# Designing a nanobody against Pseudomonas Cro

The target is the regulatory protein Cro from Pseudomonas, or possibly one domain of it. The binding site lies toward its C-terminus and combines helical surface with loops. The binder is a 121-residue nanobody (VHH).

Target sequence: MGGDLMNTTFKKLVEHFGSQSATAAALKVKQGSVSGWVRGLHGCSAEVALRAEILTGGKILARDLRPSLPDQAA

Starting nanobody: QVQLVESGGGLVQPGGSLRLSCAASGFTVSSYFMTWVRQAPGKGPEWIATILTSGYAFYADSTKGRFTISRDNAKNTLYLQMTSLKPEDTALYYCARNEGTDIMSVEFKYRGPGTQVTVSS

Predicted structure:
Amino acid sequence: MGGDLMNTTFKKLVEHFGSQSATAAALKVKQGSVSGWVRGLHGCSAEVALRAEILTGGKILARDLRPSLPDQAA
Amino acid sequence: QVQLVESGGGLVQPGGSLRLSCAASGFTVSSYFMTWVRQAPGKGPEWIATILTSGYAFYADSTKGRFTISRDNAKNTLYLQMTSLKPEDTALYYCARNEGTDIMSVEFKYRGPGTQVTVSS
């Protein structure tokens, strides 16, 4: 299970898109996956985390959704 | 007002290296997706690399493994480190602030004038 920051960040992600179903559609995942994220049952893949950062224009950072992502910034 | 100015281009032999710089003013580089694009004479623009706000980077297949995008937040500057340069890399290279969600975009509201890279024996 991810930390409190990761769970809070998934809730912010849902707020950004407006609903769990809108989030699932935008991220190309099943709504059950989004429900699981918000409830703290599991995390998301690196691909999904990066897609979320891209679609939010950087307002939601991939490493806050998936802390295992490597830092590639100089 | 937003401004981007590239430097570091020049003439280099095949196999050589160059580091391009993109000095930004009027905004914070780390707050935006930032992109390098190149345009060879007579060709359309080619997306090269984009660095996300998180610092994660994406690269075009044609230059992956040879080029590295990075930034120095203290200097508000974006970089493109190029190695193992080939004649095919000859182009005008420019940086841009990516406003949208298409990380491979080649059209931008804010871009620099570019710096010429010429790879020739």
């Amino acid at each position: 299970m991810g930390g409190d920051l990761m769970n809070t960040t998934f809730k912010k992600l849902v707020e950004h898109f407006g609903s769990q179903s809108a989030t699932a559609a935008a991220l190309k995942v099943k709504q059950g996956s989004v429900s699981g994220w918000v409830r703290g049952l599991h995390g998301c893949s690196a691909e999904v985390a990066l897609r979320a950062e891209i679609l939010t224009g950087g307002k939601i950072l991939a490493r806050d959704l998936r802390p295992s992502l490597p830092d590639q910034a100089a | 007002q937003v401004q981007l100015v590239e430097s570091g281009g020049g003439l280099v032999q095949p196999g050589g290296s160059l580091r391009l710089s993109c000095a930004a003013s009027g905004f914070t580089v780390s707050s935006y997706f930032m992109t390098w694009v190149r345009q060879a004479p007579g060709k359309g623009p080619e997306w090269i690399a984009t660095i996300l706000t998180s610092g994660y980077a994406f690269y075009a297949d044609s230059t992956k493994g040879r080029f590295t995008i990075s930034r120095d937040n203290a200097k508000n500057t974006l970089y493109l480190q190029m190695t193992s340069l080939k004649p095919e890399d000859t182009a005008l290279y420019y940086c841009a602030r990516n406003e949208g969600t298409d990380i491979m975009s080649v059209e931008f509201k804010y871009r620099g004038p570019g710096t010429q890279v010429t790879v020739s024996s």

All structures and binding effects here are inferred by computation rather than observed. Residues are numbered sequentially along each chain, not by an antibody scheme.

Cro contributes Leu50, Glu53, Ile54, Leu55, Ala62 and Arg63 from helices, and Gly57, Gly58, Leu61 and the tail from Leu69 to Ala73 from loops. The starting nanobody meets it with Phe33 in CDR1, residues 51 to 58 in CDR2, and Thr101 and Ile103 in CDR3. Each step makes one replacement in the parent sequence, meaning the best design so far.

## 1. F33K

What is the predicted binding outcome of F33K?

Binding is predicted to be severely impaired. The binder's Phe33 rests against Cro's Glu53, Ile54, Gly57 and Gly58, where a helix gives way to a loop. With lysine, no reliable binding pose emerges. Although Glu53 offers an opposite charge, a flexible chain is probably a poor substitute for a flat ring on this surface.

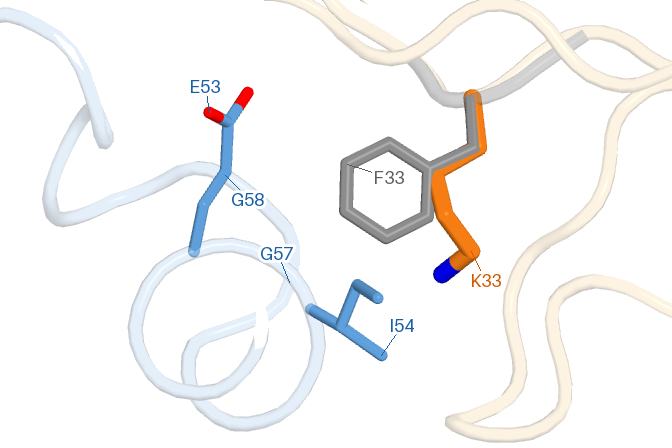
F33K is overlaid on the parent's pose, with the old side chain gray, the new one orange, and Cro's Glu53, Ile54, Gly57 and Gly58 blue. Only one of the repeated predictions is pictured each time, with dashes for its possible hydrogen bonds; the text goes by what most predictions agree on, which may be fewer bonds.

## 2. M104K

Is M104K predicted to improve on the parent sequence?

Yes, it is a predicted improvement, and it is carried forward. Neither methionine nor lysine at this CDR3 position keeps a steady contact with Cro. Elsewhere, the binder's Gly55 and Ala57 lose their backbone hydrogen bonds to Cro's Ala73 and Gln72, respectively. The contacts do not explain the gain.

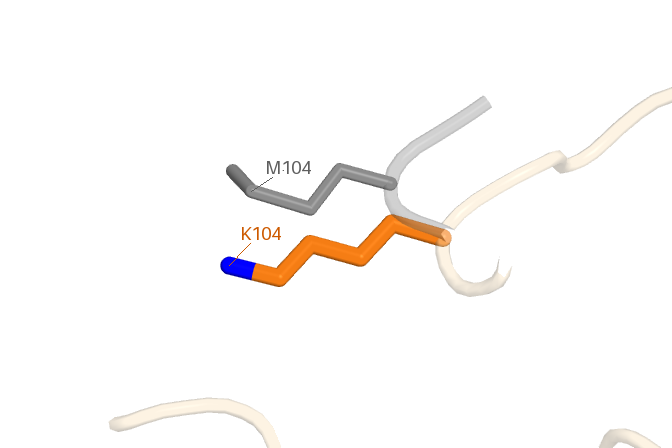
M104K is shown with no Cro residue near enough to draw.

## 3. F33H

Is the F33H variant predicted to be the better binder?

No, it is predicted to be far worse. Phe33 covers Cro's Ile54 and the nearby glycines, whereas the histidine variant cannot be placed with confidence. Histidine keeps a flat ring but is smaller and more polar, which suggests that ring shape alone is not enough.

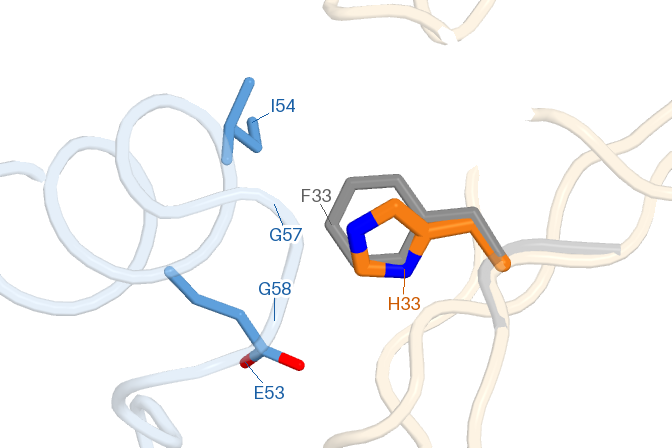
F33H is overlaid on the parent's pose beside Cro's Glu53, Ile54, Gly57 and Gly58.

## 4. S54Y

Could S54Y cost the binder some of its grip on Cro?

Yes, the predicted grip loosens sharply. In CDR2, Ser54 hydrogen-bonds through its backbone to Cro's Glu53 and Arg63, and through its hydroxyl to Glu53. The tyrosine variant finds no convincing pose. Its ring probably crowds this polar spot and carries the hydroxyl too far out to replace serine's.

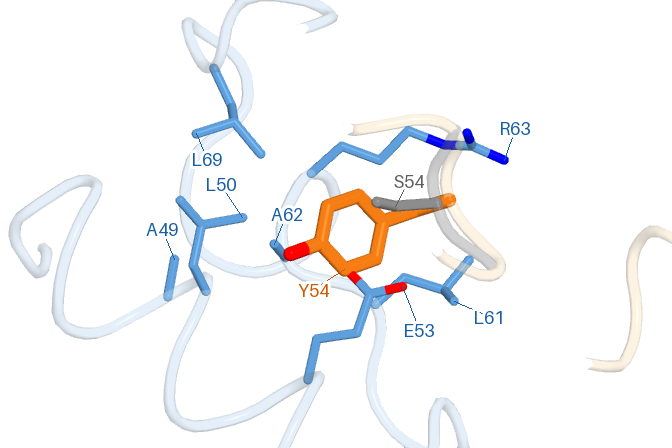
S54Y is overlaid on the parent's pose among Cro residues including Leu50, Glu53, Leu61 and Arg63.

## 5. Y56K

Does Y56K give better predicted affinity than the parent sequence has?

No, predicted affinity is much poorer. In the current parent, Tyr56 of CDR2 lies against Cro's Leu50 and the tail from Leu69 to Ala73, and hydrogen-bonds to the Ala73 backbone. Lysine leaves no dependable model of the complex. The tail likely needs a broad surface to settle on more than a positive charge near its Asp71.

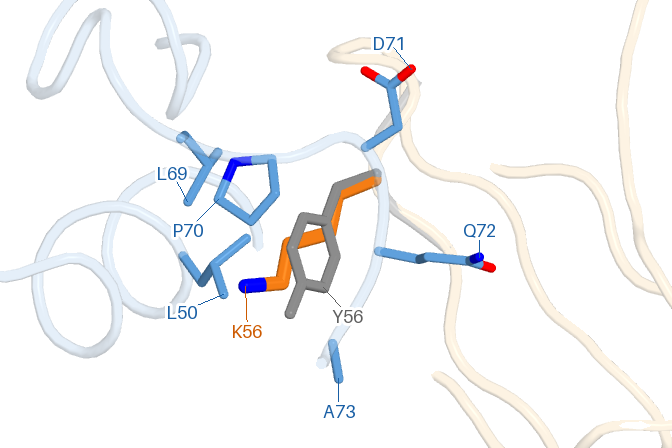
Y56K is overlaid on the parent's pose beside Cro's Leu50 and Leu69 through Ala73.

## 6. F33N

How would F33N change the interaction with Cro?

It is expected to weaken it greatly. The contacts of the binder's Phe33 with the end of Cro's helix give way to an uncertain pose. Asparagine's short, polar amide presumably covers too little of the nonpolar surface around Cro's Ile54.

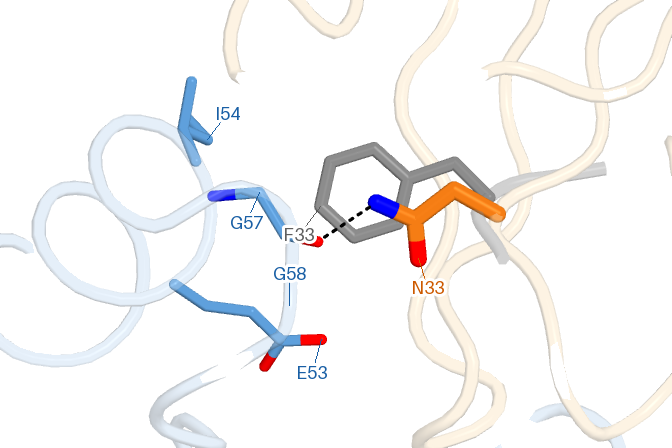
F33N is shown with Cro's Glu53, Ile54, Gly57 and Gly58.

## 7. T101S

What binding outcome is predicted for T101S?

Predicted binding is impaired. Thr101 in CDR3 touches Cro's Ile54 and Leu55, while serine makes no lasting contact. Serine keeps the hydroxyl but lacks the methyl group, so threonine's branched shape seems to be the useful feature beside these hydrophobic residues.

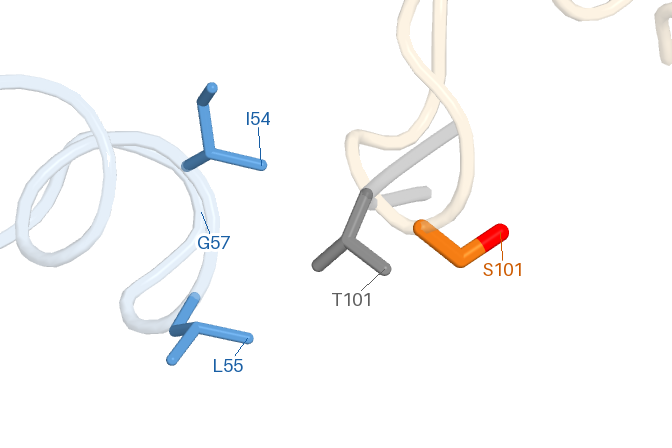
T101S is shown with Cro's Ile54, Leu55 and Gly57.

## 8. T53F

Is T53F expected to be an improvement on the parent sequence?

No, it is predicted to be a large setback. The binder's Thr53, in CDR2, hydrogen-bonds to Cro's Glu53 through both backbone and side chain. It also sits against Cro's Gly58 and bonds to that residue's backbone. Phenylalanine yields no trustworthy pose, probably because it is bulky and its side chain cannot form these bonds.

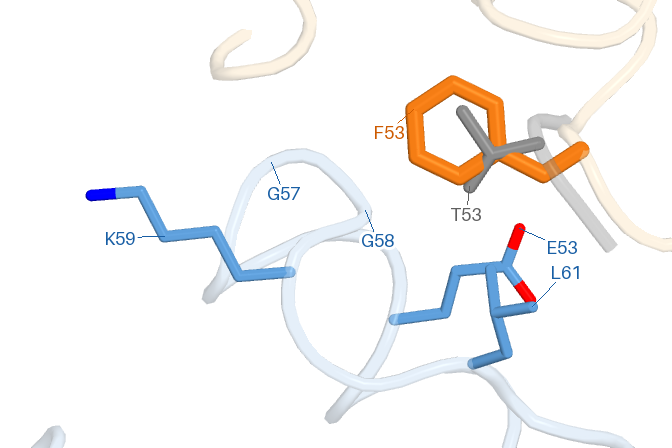
T53F is shown with Cro's Glu53, Gly57, Gly58, Lys59 and Leu61.

## 9. Y56Q

Is the Y56Q variant predicted to bind better than its parent?

No, it is predicted to bind far worse. Where Tyr56 spans Cro's Leu50 and tail, glutamine leaves the binding arrangement unresolved. Glutamine can form hydrogen bonds, so the missing ingredient is more likely the ring's rigid, largely nonpolar surface.

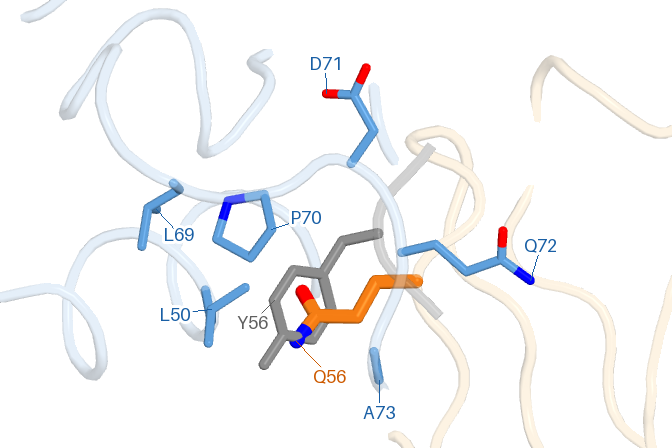
Y56Q is shown with Cro's Leu50 and Leu69 through Ala73.

## 10. Y56V

Could Y56V cost the nanobody some of its hold on the target?

Yes, the predicted hold loosens. Valine still touches Cro's Leu50 and Gln72 but gives up tyrosine's other tail contacts and its hydrogen bond. The binder's Ala57 gains a backbone hydrogen bond with Cro's Ala73, and its Phe58 now touches Ala73 too, without making up the difference. Valine costs less than lysine or glutamine, perhaps because it preserves some hydrophobic packing.

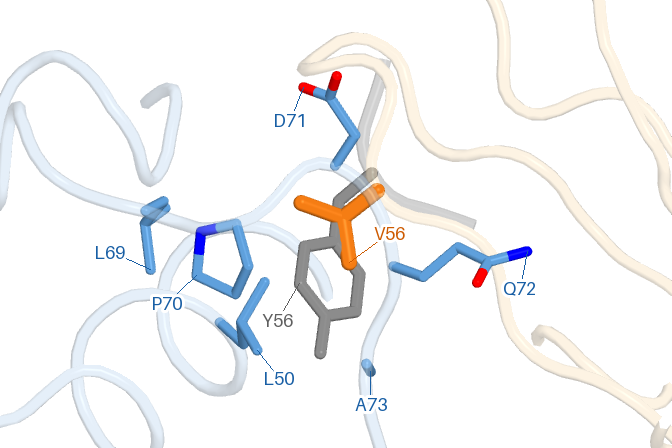
Y56V is shown with Cro's Leu50 and Leu69 through Ala73.

## 11. F58I

Does F58I raise predicted affinity above that of the parent sequence?

No, computed affinity is far poorer. Phe58 in CDR2 leans on Cro's Ile54, and the isoleucine variant has no well-defined pose. Both side chains are hydrophobic, so the ring's reach or flat face probably matters.

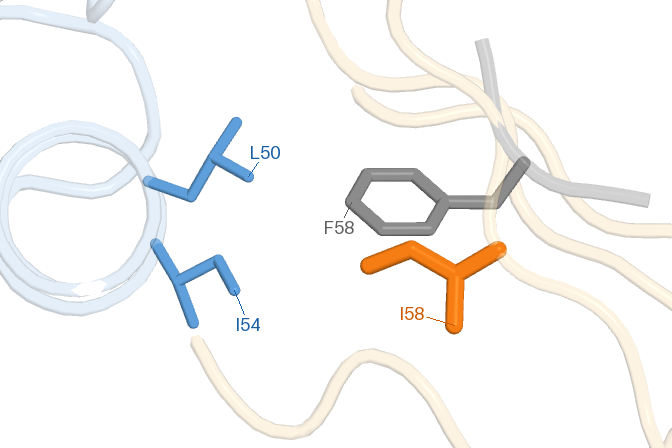
F58I is shown with Cro's Leu50 and Ile54.

## 12. F33L

How would F33L alter the interaction with the target?

It is predicted to weaken it severely. Phe33's fit against Cro's Glu53, Ile54, Gly57 and Gly58 is replaced by no reliable arrangement. Leucine is nonpolar but not flat, while histidine is flat but polar. Together, their results suggest that this position needs both of phenylalanine's properties.

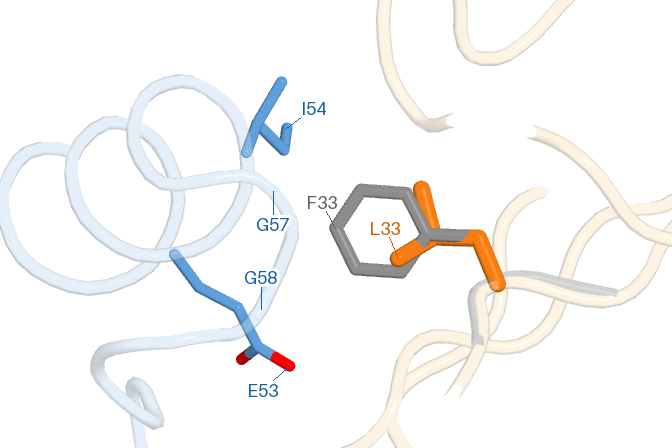
F33L is overlaid on the parent's pose beside Cro's Glu53, Ile54, Gly57 and Gly58.

## 13. T101V

What is the computed binding outcome of T101V?

Predicted binding is about unchanged, and the parent keeps Thr101. Threonine contacts Cro's Ile54 and Leu55, whereas valine only grazes Ile54, so contacts alone do not explain the tie. Since valine is tolerated and serine does worse, a small branched shape may matter more than the hydroxyl.

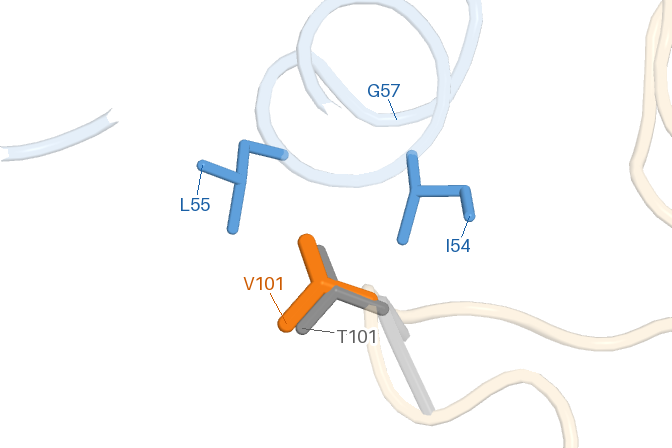
T101V is shown with Cro's Ile54, Leu55 and Gly57.

## 14. T53N

Is T53N a predicted improvement on the parent sequence?

Yes, it improves predicted binding and joins M104K in the parent. The binder's Asn53 keeps the backbone hydrogen bond to Cro's Glu53, the bond to the Gly58 backbone and the packing against Gly58. Threonine's side-chain bond to Glu53 disappears, so it appears dispensable. The amide may suit the loop's geometry better, but no new contact accounts for the gain.

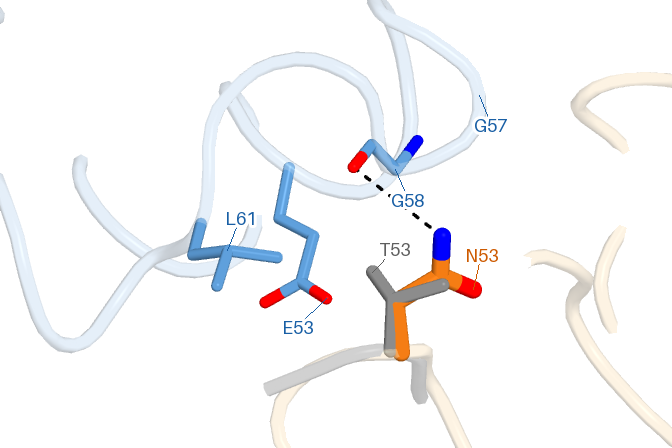
T53N is shown with Cro's Glu53, Gly57, Gly58 and Leu61.

## 15. L52Y

Is the L52Y variant expected to be the better binder?

No, it is predicted to be much worse. Leu52 in CDR2 nestles against Cro's Glu53 and Ile54, and with tyrosine the complex cannot be modelled confidently. The larger ring may not fit against the helix, and could displace the neighbouring CDR2 residues that hydrogen-bond to Glu53.

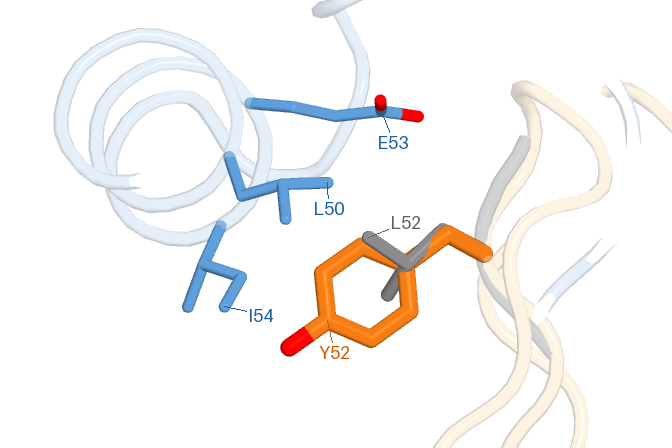
L52Y is overlaid on the parent's pose beside Cro's Leu50, Glu53 and Ile54.

## 16. F33N

Could F33N cost the binder grip now that the parent carries T53N/M104K?

Yes, the predicted grip loosens greatly, as in step 6. Phe33 still covers the same patch around Cro's Ile54, and asparagine again produces no credible pose. The change at binder position 53 does not appear to lessen the need for the ring.

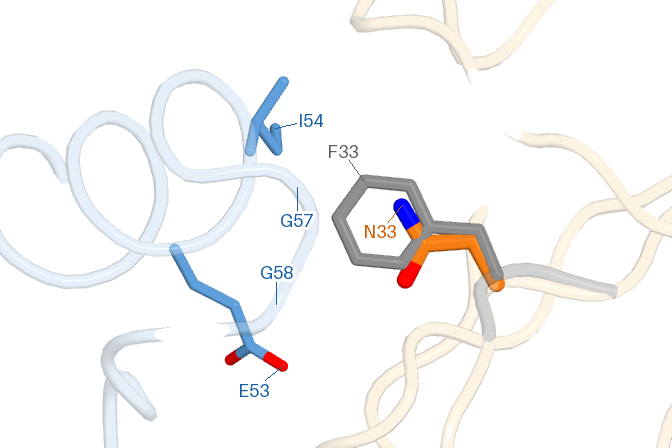
F33N is overlaid on the parent's pose beside Cro's Glu53, Ile54, Gly57 and Gly58.

## 17. L52I

Does L52I give better expected affinity than the parent sequence has?

No, expected affinity is poorer. Like leucine, isoleucine contacts Cro's Glu53 and Ile54. The binder gains hydrogen bonds from Tyr56 to the backbone of Cro's Pro70 and from the Ala57 backbone to Cro's Gln72, but its Thr101 loses contact with Ile54. Branching closer to the backbone may disturb the fit around the helix, and extra hydrogen bonds need not compensate.

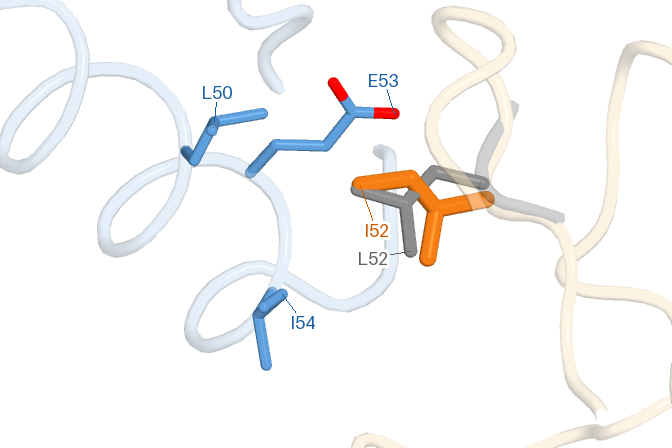
L52I is shown with Cro's Leu50, Glu53 and Ile54.

## 18. G55N

How would G55N change the interaction with Cro?

It is predicted to strengthen it, and the replacement is kept. Gly55 in CDR2 only brushes Cro's Asp71 and Ala73, and asparagine touches Arg63 and Asp71 just as lightly. Nearby, however, the binder's Ala57 gains a backbone-to-backbone hydrogen bond with Cro's Asp71, and its Tyr59 comes to rest against Cro's Gln72. The benefit may be indirect, arising from how CDR2 lines up with the tail.

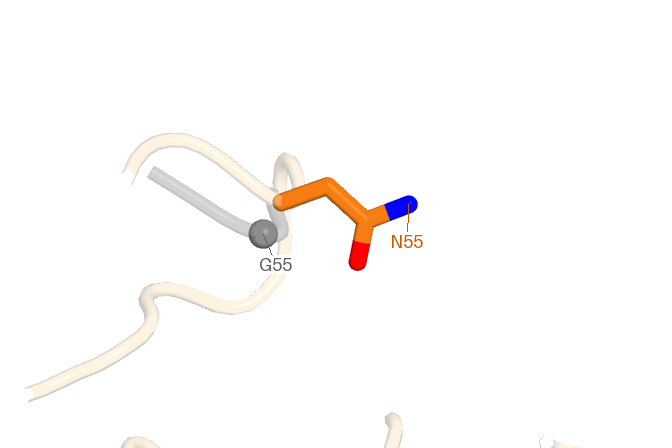
G55N is shown with no Cro residue near enough to draw.

## 19. N53L

What binding outcome is expected for N53L?

Predicted binding is impaired, so Asn53 stays. Leucine contacts Cro's Gly58 and Leu61, and its backbone bonds to Arg63 as well as Glu53, but asparagine's bond to the Gly58 backbone is gone. The binder's Tyr56 also loses its contact with Cro's Asp71 and its bond to Ala73, and Ala57 loses its bond to Asp71. A polar side chain here may help hold CDR2 in position along the tail.

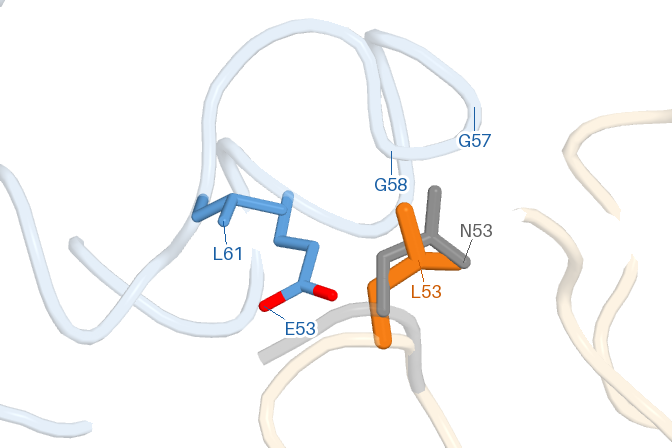
N53L is shown with Cro's Glu53, Gly57, Gly58 and Leu61.

## The resulting design

The best design overall carries T53N/G55N/M104K. It is predicted to bind far better than the starting nanobody, with moderate confidence in the modelled interface.

Final sequence: QVQLVESGGGLVQPGGSLRLSCAASGFTVSSYFMTWVRQAPGKGPEWIATILNSNYAFYADSTKGRFTISRDNAKNTLYLQMTSLKPEDTALYYCARNEGTDIKSVEFKYRGPGTQVTVSS

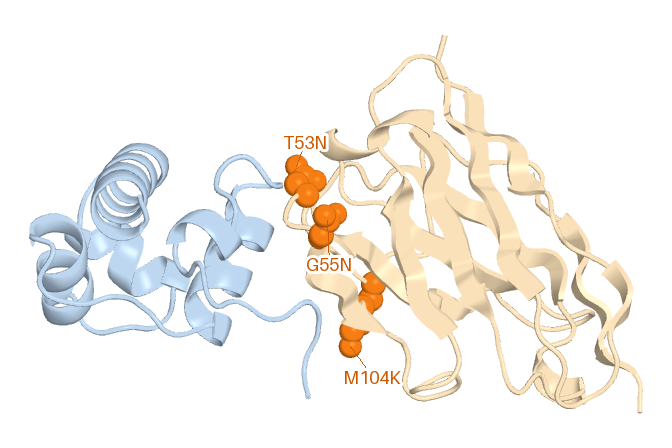
The whole final complex shows Cro in pale blue and the nanobody in pale orange, with the side chains from T53N/G55N/M104K as orange spheres.

## What Cro wants from a binder

The predictions favor closely fitted nonpolar cover around Cro's Ile54, supplied by the binder's Phe33, Leu52, Phe58, Thr101 and Ile103. Phenylalanine at 33 and 58 and leucine at 52 outperform every alternative tried, even hydrophobic ones. Position 101 suits a small branched side chain, either threonine or valine, while position 103 is untested.

Beside Cro's Glu53, Gly58 and Arg63, they favor compact hydrogen-bonding residues, with asparagine at binder position 53 and serine at 54. Along Cro's tail, they favor the broad ring of the binder's Tyr56, supported by the Ala57 backbone and Tyr59. The binder's Asn55 and Lys104 improve predicted binding with little or no direct contact, so positions at the margins deserve attention too.

The predictions argue against removing the phenylalanine or tyrosine at binder positions 33, 56 and 58, forcing large rings into 52 to 54, putting a nonpolar side chain at 53, or trimming 101 to serine. Lysine at 33 or 56 is also strongly disfavored, despite the acidic Cro residues nearby.